The target is an Rrf2 family transcriptional regulator: MPSPVSIPESVSLAVHALVRMAAERDSVLKLGDLMVRPGSMDHLSKVMQKLVAAGMVSSRRGRSGGFLLAVDPSDIRLMDVWIALEGTFQSAVCPFAGRGCSMRECVFGTVASDAAHLIGDYFSRTTVADLAGLFMGKGN

The starting binder is a nanobody, numbered sequentially along its chain: EVQLVESGGGQVETGGSLRLSCQASGSVSSIQYTAWFRQRPGKEREFVATIFRDGSFTTYGSSVKGRFTISRDNAKSTVYLQMNSLKPEDTAVYYCYAFGTGGRSWGQGTQVTVSS

Modelled complex:
Amino acid sequence: MPSPVSIPESVSLAVHALVRMAAERDSVLKLGDLMVRPGSMDHLSKVMQKLVAAGMVSSRRGRSGGFLLAVDPSDIRLMDVWIALEGTFQSAVCPFAGRGCSMRECVFGTVASDAAHLIGDYFSRTTVADLAGLFMGKGN
Amino acid sequence: EVQLVESGGGQVETGGSLRLSCQASGSVSSIQYTAWFRQRPGKEREFVATIFRDGSFTTYGSSVKGRFTISRDNAKSTVYLQMNSLKPEDTAVYYCYAFGTGGRSWGQGTQVTVSS
């Protein structure tokens, strides 16, 4: 079984990029500067386009261009990032998603939806500024 | 474009209740979720509660859980915050926030004052 916690790759790429831009607010950062995983360039490019469309990121045109935050990082909530990338947030989670289930009650009880709620709670109360502040004071 | 207008703020004694309203207008179908934030004197704005338009997800800040209830009336494009068992620490300007495919919007804020 893969990890029981599944944050979409798009959301993970977006949050890492936004935190990096928040930590280096005075710099226009290129797509390559924002890449955190080898082989993610095409996906990151699409993610950045969605963040621009959502008004969180500004892009500079041209070969020497790049990206910078369009708004204060304290105004970028992680839930907004999730919605901008995925369109929805699912708190009711079922391993048989898309196929259906004949059970009246889930045999796993509420554990999957409880985990999703924990993620949703964190994303609802956390900003990009909160994450950038945690890393900027650390030497390690 | 979405516009948000808060109402229902005011003064109330400790232990009392208030209900805030946030009415949305404009491209209201673009809203995915609505939230309440508050700013206490001298403090940064803090999260209070969130409700999704389809009812799929609701959560609360730890300081208000069990005392505040967020709810929605989609027919009126309105989200409510029922605040019970109010404490002086709840004194703040309360802001409505919405996010969705049409972007983000903030209301102007409404003052809540809880006296001893």
């Amino acid at each position: 079984m893969p990890s029981p916690v599944s944050i979409p790759e798009s959301v993970s790429l977006a949050v890492h990029a936004l935190v990096r831009m928040a930590a280096e607010r005075d710099s226009v950062l290129k797509l390559g500067d924002l890449m955190v995983r080898p082989g993610s360039m095409d996906h990151l490019s699409k993610v950045m386009q969605k963040l621009v469309a959502a008004g969180m990121v500004s892009s500079r045109r041209g070969r020497s261009g790049g990206f910078l935050l369009a708004v204060d990082p304290s105004d970028i909530r992680l839930m907004d990032v999730w919605i901008a990338l995925e369109g929805t947030f699912q708190s009711a989670v079922c391993p048989f998603a898309g196929r259906g289930c004949s059970m009246r009650e889930c045999v796993f009880g509420t554990v999957a939806s409880d985990a999703a709620h924990l993620i949703g709670d964190y994303f609802s109360r956390t900003t990009v500024a909160d994450l950038a502040g945690l890393f900027m004071g650390k030497g390690n | 474009e979405v516009q948000l207008v808060e109402s229902g703020g005011g003064q109330v004694e400790t232990g009392g209740s208030l209900r805030l309203s946030c009415q949305a207008s404009g491209s209201v179908s673009s809203i995915q979720y609505t939230a309440w934030f508050r700013q206490r004197p001298g403090k940064e704005r803090e999260f209070v509660a969130t409700i999704f338009r389809d009812g799929s997800f609701t959560t609360y800040g730890s300081s208000v859980k069990g005392r505040f209830t967020i709810s929605r009336d989609n027919a009126k494009s309105t989200v409510y915050l029922q605040m019970n068992s109010l404490k002086p620490e709840d004194t703040a300007v309360y802001y409505c926030y919405a996010f969705g495919t049409g972007g983000r919007s903030w209301g102007q804020g409404t003052q809540v004052t809880v006296s001893s």

Nothing here is measured; every structure and every effect on binding is predicted.

## Mutant 1

The binder swaps are glutamine 32 to glutamate and phenylalanine 57 to tryptophan. Gln32 touches target Ile83 and hydrogen-bonds to the Gly87 backbone; Phe57 lies against target Met79, Phe89, Ser91, His117 and Gly120. The predicted hold is much looser than the starting design's. Glu32 loses the hydrogen bond, Trp57 trades Met79 for Ala116, and binder Ser56 and Trp106 lose contacts. The larger ring may fit poorly among its present neighbours.

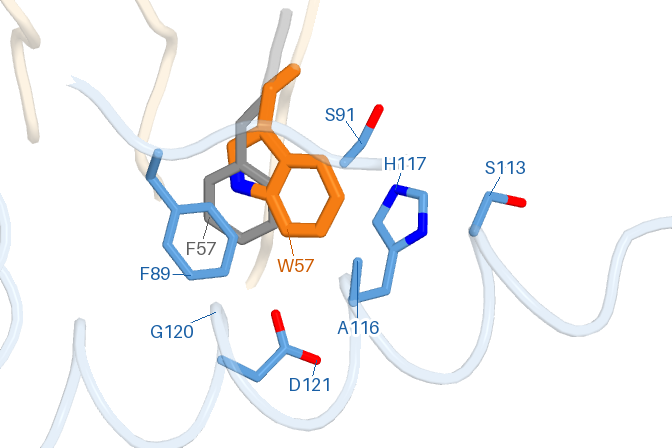
Phenylalanine 57 to tryptophan near target Phe89 and His117, with the old side chain gray, the new orange and target residues blue. The close-ups each come from a single predicted structure, whose polar contacts are dashed; the text counts only contacts that most of the models share.

## Mutant 2

Glutamine 32 to glutamate returns with glycine 55 to asparagine, at a position lacking steady contacts. The pair makes the nanobody bind better in the prediction, and both swaps carry forward. Glu32 hydrogen-bonds to target Thr88 and Asn55 to the target's Phe89 backbone, which probably outweighs contacts lost by binder Ser56 and Trp106.

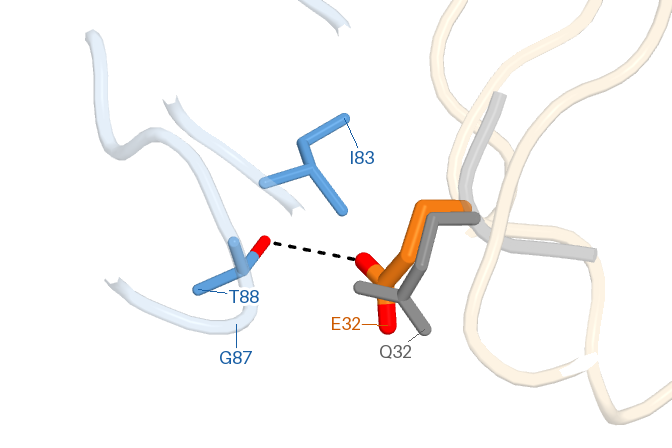
Glutamine 32 to glutamate near target Ile83, Gly87 and Thr88.

## Mutant 3

The swaps are phenylalanine 57 to serine, threonine 58 to histidine and arginine 104 to leucine. Phe57 covers the target's Phe89 and His117, while Thr58 and Arg104 hydrogen-bond to target His117 and Asp75, respectively. If these swaps are introduced, binding is expected to weaken greatly against the best design so far. No reliable bound arrangement emerges, so contacts cannot explain the loss.

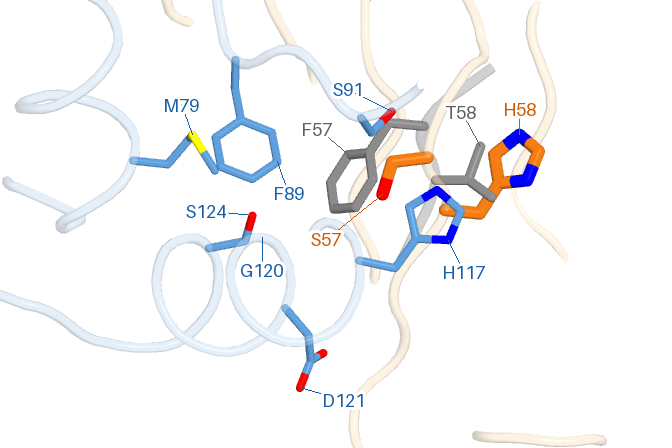
Phenylalanine 57 to serine and threonine 58 to histidine near target Phe89 and His117.

## Mutant 4

This mutant changes threonine 58 to isoleucine, threonine 59 to isoleucine and phenylalanine 99 to leucine. The threonines hydrogen-bond to target His117 and Asp121; Phe99 rests on target Met56, Asp80 and Ile83. The modelled hold is far looser. Both hydrogen bonds disappear and Leu99 misses Met56, so lost polar contacts and reduced packing may both contribute.

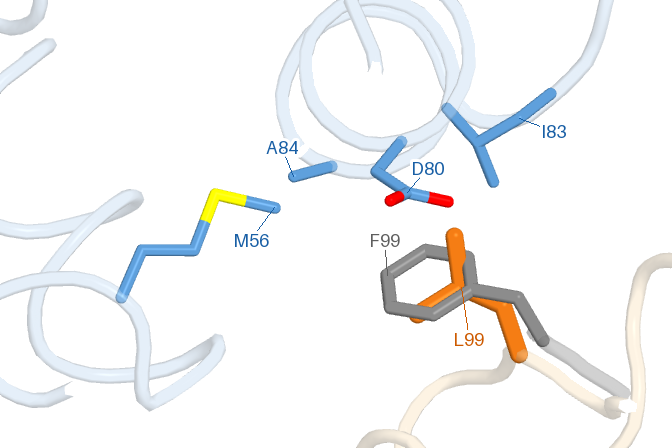
Phenylalanine 99 to leucine near target Met56, Asp80 and Ile83.

## Mutant 5

The swaps are phenylalanine 52 to valine, phenylalanine 57 to tryptophan and threonine 58 to alanine. Phe52 touches target Met79, Ile83 and Phe89, Phe57 spans target Phe89 and His117, and Thr58's backbone bonds to that histidine. Together they improve predicted binding, giving the best design so far.

Val52 only grazes the target, and Ala58 keeps the backbone bond. Trp57 adds target Gln90 and Ala116 and a hydrogen bond to Ser91. Binder Thr50 and Asp54 gain bonds to target Ser124 and Thr88, though Glu32 loses its own. Since tryptophan also appears in mutant 1, shrinking its neighbours may be what lets it settle.

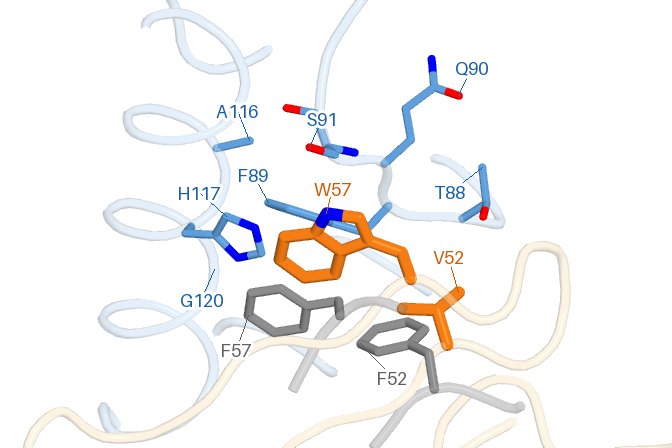
Phenylalanine 57 to tryptophan and phenylalanine 52 to valine near target Phe89, Ser91 and His117.

## Mutant 6

Tyrosine 33 to glutamine joins aspartate 54 to glutamine and tyrosine 97 to lysine. Both tyrosines hydrogen-bond to target Asp80, and Asp54 to target Thr88. With these swaps, computed binding weakens sharply. The binder cannot be placed confidently, perhaps because Asp80 loses both hydroxyl partners.

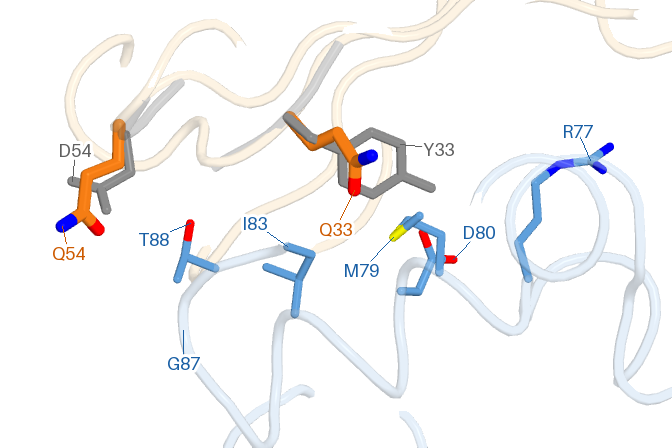
Tyrosine 33 to glutamine and aspartate 54 to glutamine, overlaid on the earlier pose near target Asp80 and Thr88.

## Mutant 7

The swaps are glutamate 32 to leucine, threonine 59 to phenylalanine and arginine 104 to isoleucine. Glu32 touches target Ile83, Thr59 hydrogen-bonds to target His117, and Arg104 forms a salt bridge with target Asp80. The predicted hold is much looser. Leu32 keeps Ile83 and Phe59 packs broadly, but Ile104 scarcely reaches the target. Extra packing apparently cannot replace the polar links.

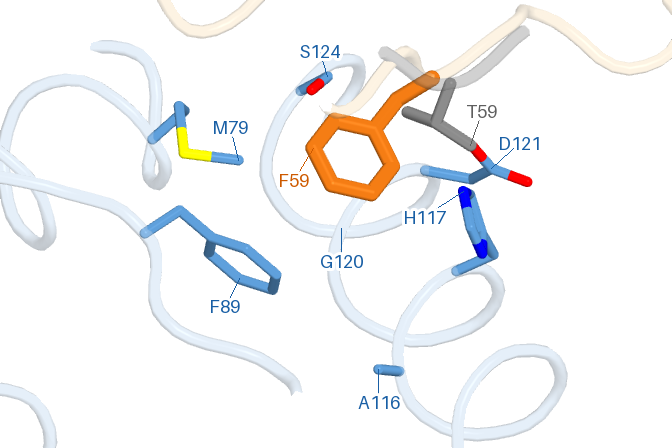
Threonine 59 to phenylalanine near target Met79, Phe89 and His117.

## Mutant 8

Aspartate 54 to serine accompanies tyrosine 97 to serine and phenylalanine 99 to leucine. Asp54 bonds to target Thr88, and both rings lie against target Asp80. These swaps make the nanobody bind far worse in the prediction. Its placement is uncertain; smaller side chains may leave Asp80 poorly engaged.

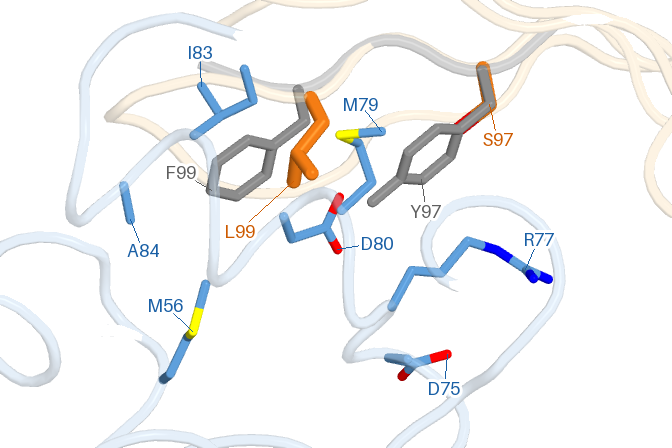
Phenylalanine 99 to leucine and tyrosine 97 to serine, overlaid on the earlier pose near target Met56 and Asp80.

## Mutant 9

The swaps are serine 56 to aspartate, glycine 100 to leucine and glycine 102 to arginine. None of the old residues touches the target steadily. If they are replaced, binding is predicted to improve, and this becomes the best design so far.

Arg102 hydrogen-bonds to the backbone of target Val52 and Ala53 and rests on target Gly55, while binder Gly103 pairs backbones with target Ala54. This added foothold plausibly explains the gain, although Asp56 and Leu100, without steady contacts, could help indirectly.

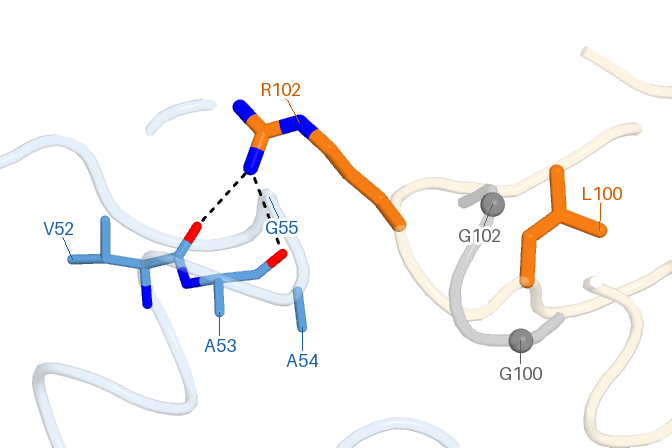
Glycine 102 to arginine and glycine 100 to leucine near target Val52 through Gly55.

## Mutant 10

Aspartate 54 to glutamate comes with tryptophan 57 to phenylalanine and arginine 102 to glycine. The old residues bond, in turn, to the target's Thr88, Ser91 and backbone at Val52 and Ala53. The computed hold is looser. Glu54 keeps its bond, but the other two positions lose theirs, which probably accounts for the decline.

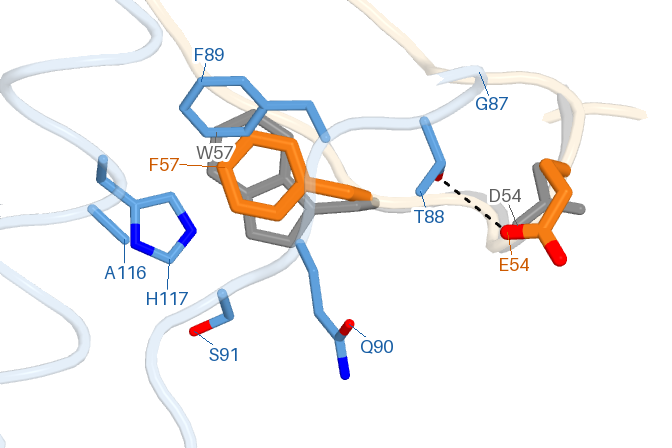
Tryptophan 57 to phenylalanine and aspartate 54 to glutamate near target Thr88, Phe89 and Ser91.

## Mutant 11

Tyrosine 33 to phenylalanine and tyrosine 97 to arginine replace two hydrogen-bond partners of target Asp80. They make predicted binding far worse. No dependable complex forms in the model, suggesting that a positive charge cannot simply stand in for two well-placed hydroxyls.

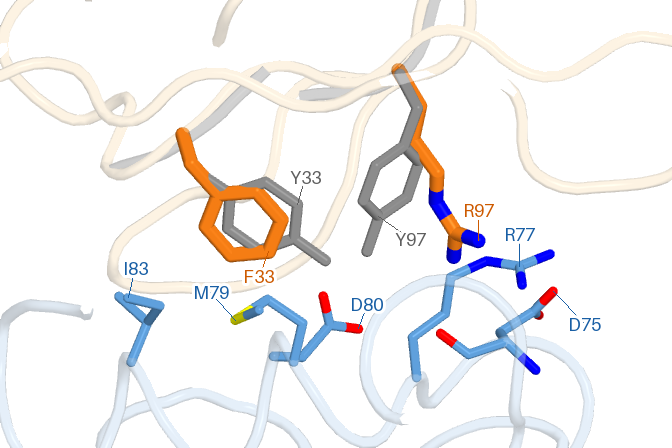
Tyrosine 33 to phenylalanine and tyrosine 97 to arginine, overlaid on the earlier pose near target Arg77 and Asp80.

## Mutant 12

The swaps are tyrosine 97 to glutamate and arginine 102 to lysine. Tyr97 bonds to target Asp80, and Arg102 to target Val52 and Ala53. With both swaps, binding is expected to weaken greatly. The new contacts are unresolved, but glutamate could repel Asp80, and lysine lacks arginine's broad array of hydrogen-bond donors.

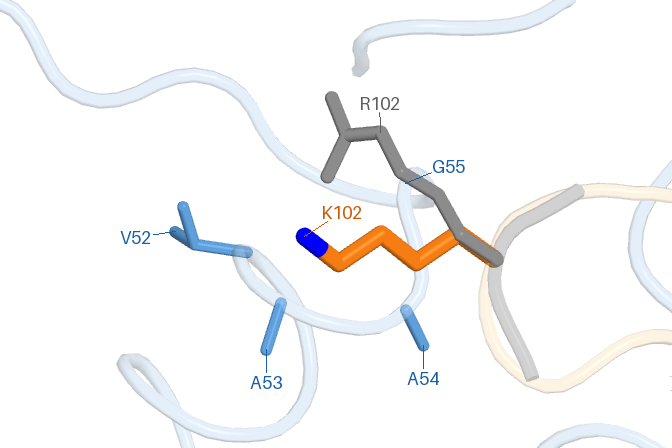
Arginine 102 to lysine, overlaid on the earlier pose near target Val52 and Ala53.

## Mutant 13

Threonine 59 to tyrosine joins tyrosine 97 to histidine and phenylalanine 99 to leucine. The old residues' target partners include His117, Asp80 and Met56, respectively. The modelled hold is much looser. Tyr59 keeps its hydrogen bond and packs more widely, but His97 only brushes Asp80 and Leu99 loses target Met56 and Ala84. Those losses probably dominate.

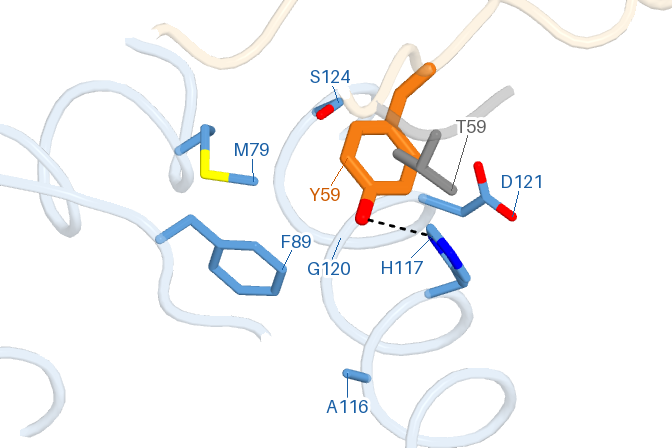
Threonine 59 to tyrosine near target His117, Asp121 and Ser124.

## Mutant 14

The swaps are glutamate 32 to valine and tryptophan 57 to threonine. Glu32 touches target Ile83; Trp57 covers target Phe89, Gln90, Ala116 and His117. The pair makes computed binding far worse. Val32 retains Ile83, but Thr57 reaches only target Gln90 and Ser91, pointing to the missing ring as the likelier cause.

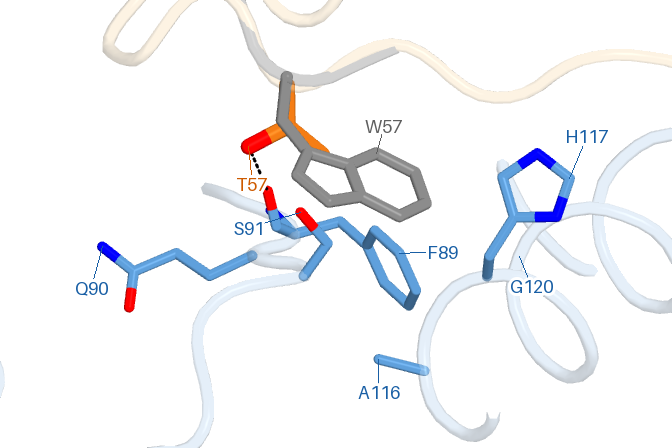
Tryptophan 57 to threonine near target Phe89, Gln90 and Ser91.

## Mutant 15

Tyrosine 33 to histidine accompanies asparagine 55 to leucine and arginine 102 to valine. Tyr33 bonds to target Asp80, Asn55 to target Thr88 and Phe89, and Arg102 to target Val52 and Ala53. If these swaps are introduced, predicted binding weakens sharply. The binder finds no convincing position, possibly because leucine and valine side chains cannot hydrogen-bond.

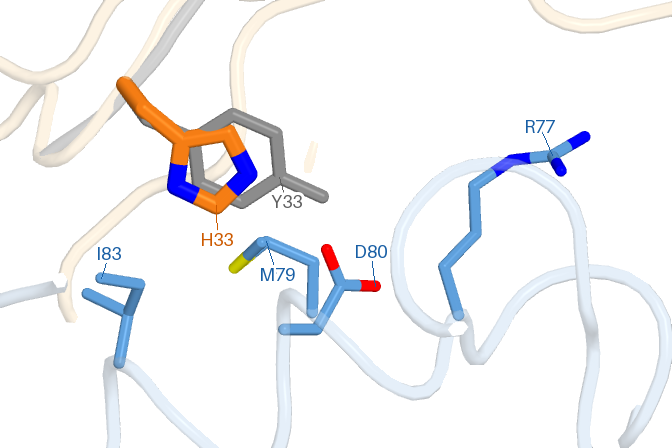
Tyrosine 33 to histidine, overlaid on the earlier pose near target Met79, Asp80 and Ile83.

## What this target wants

The best design overall is mutant 9, which includes the swaps of mutants 2 and 5 and is predicted to bind far better than the start: EVQLVESGGGQVETGGSLRLSCQASGSVSSIEYTAWFRQRPGKEREFVATIVRDNDWATYGSSVKGRFTISRDNAKSTVYLQMNSLKPEDTAVYYCYAFLTRGRSWGQGTQVTVSS

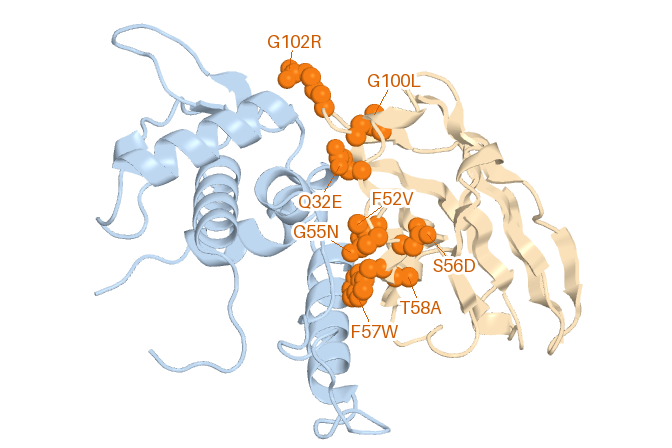
The final complex, with the target pale blue, the binder pale orange and side chains that differ from the start as orange spheres.

Every mutant combines swaps, so individual roles remain inferences. The predictions favor binder tyrosines at 33 and 97 and arginine at 104 around target Asp80, with binder Phe99 covering target Met56 and Ile83. They favor a large aromatic at 57 against target Phe89 and His117, with tryptophan suiting smaller residues at 52 and 58. They also favor hydrogen-bonding side chains at 54 and 55 for the target's Thr88 loop, and arginine at 102 for its backbone at Val52 and Ala53.

The combinations they disfavor replace either tyrosine, shrink position 57 or 99, give up Arg102, enlarge Thr59, or put a hydrophobic side chain at 104.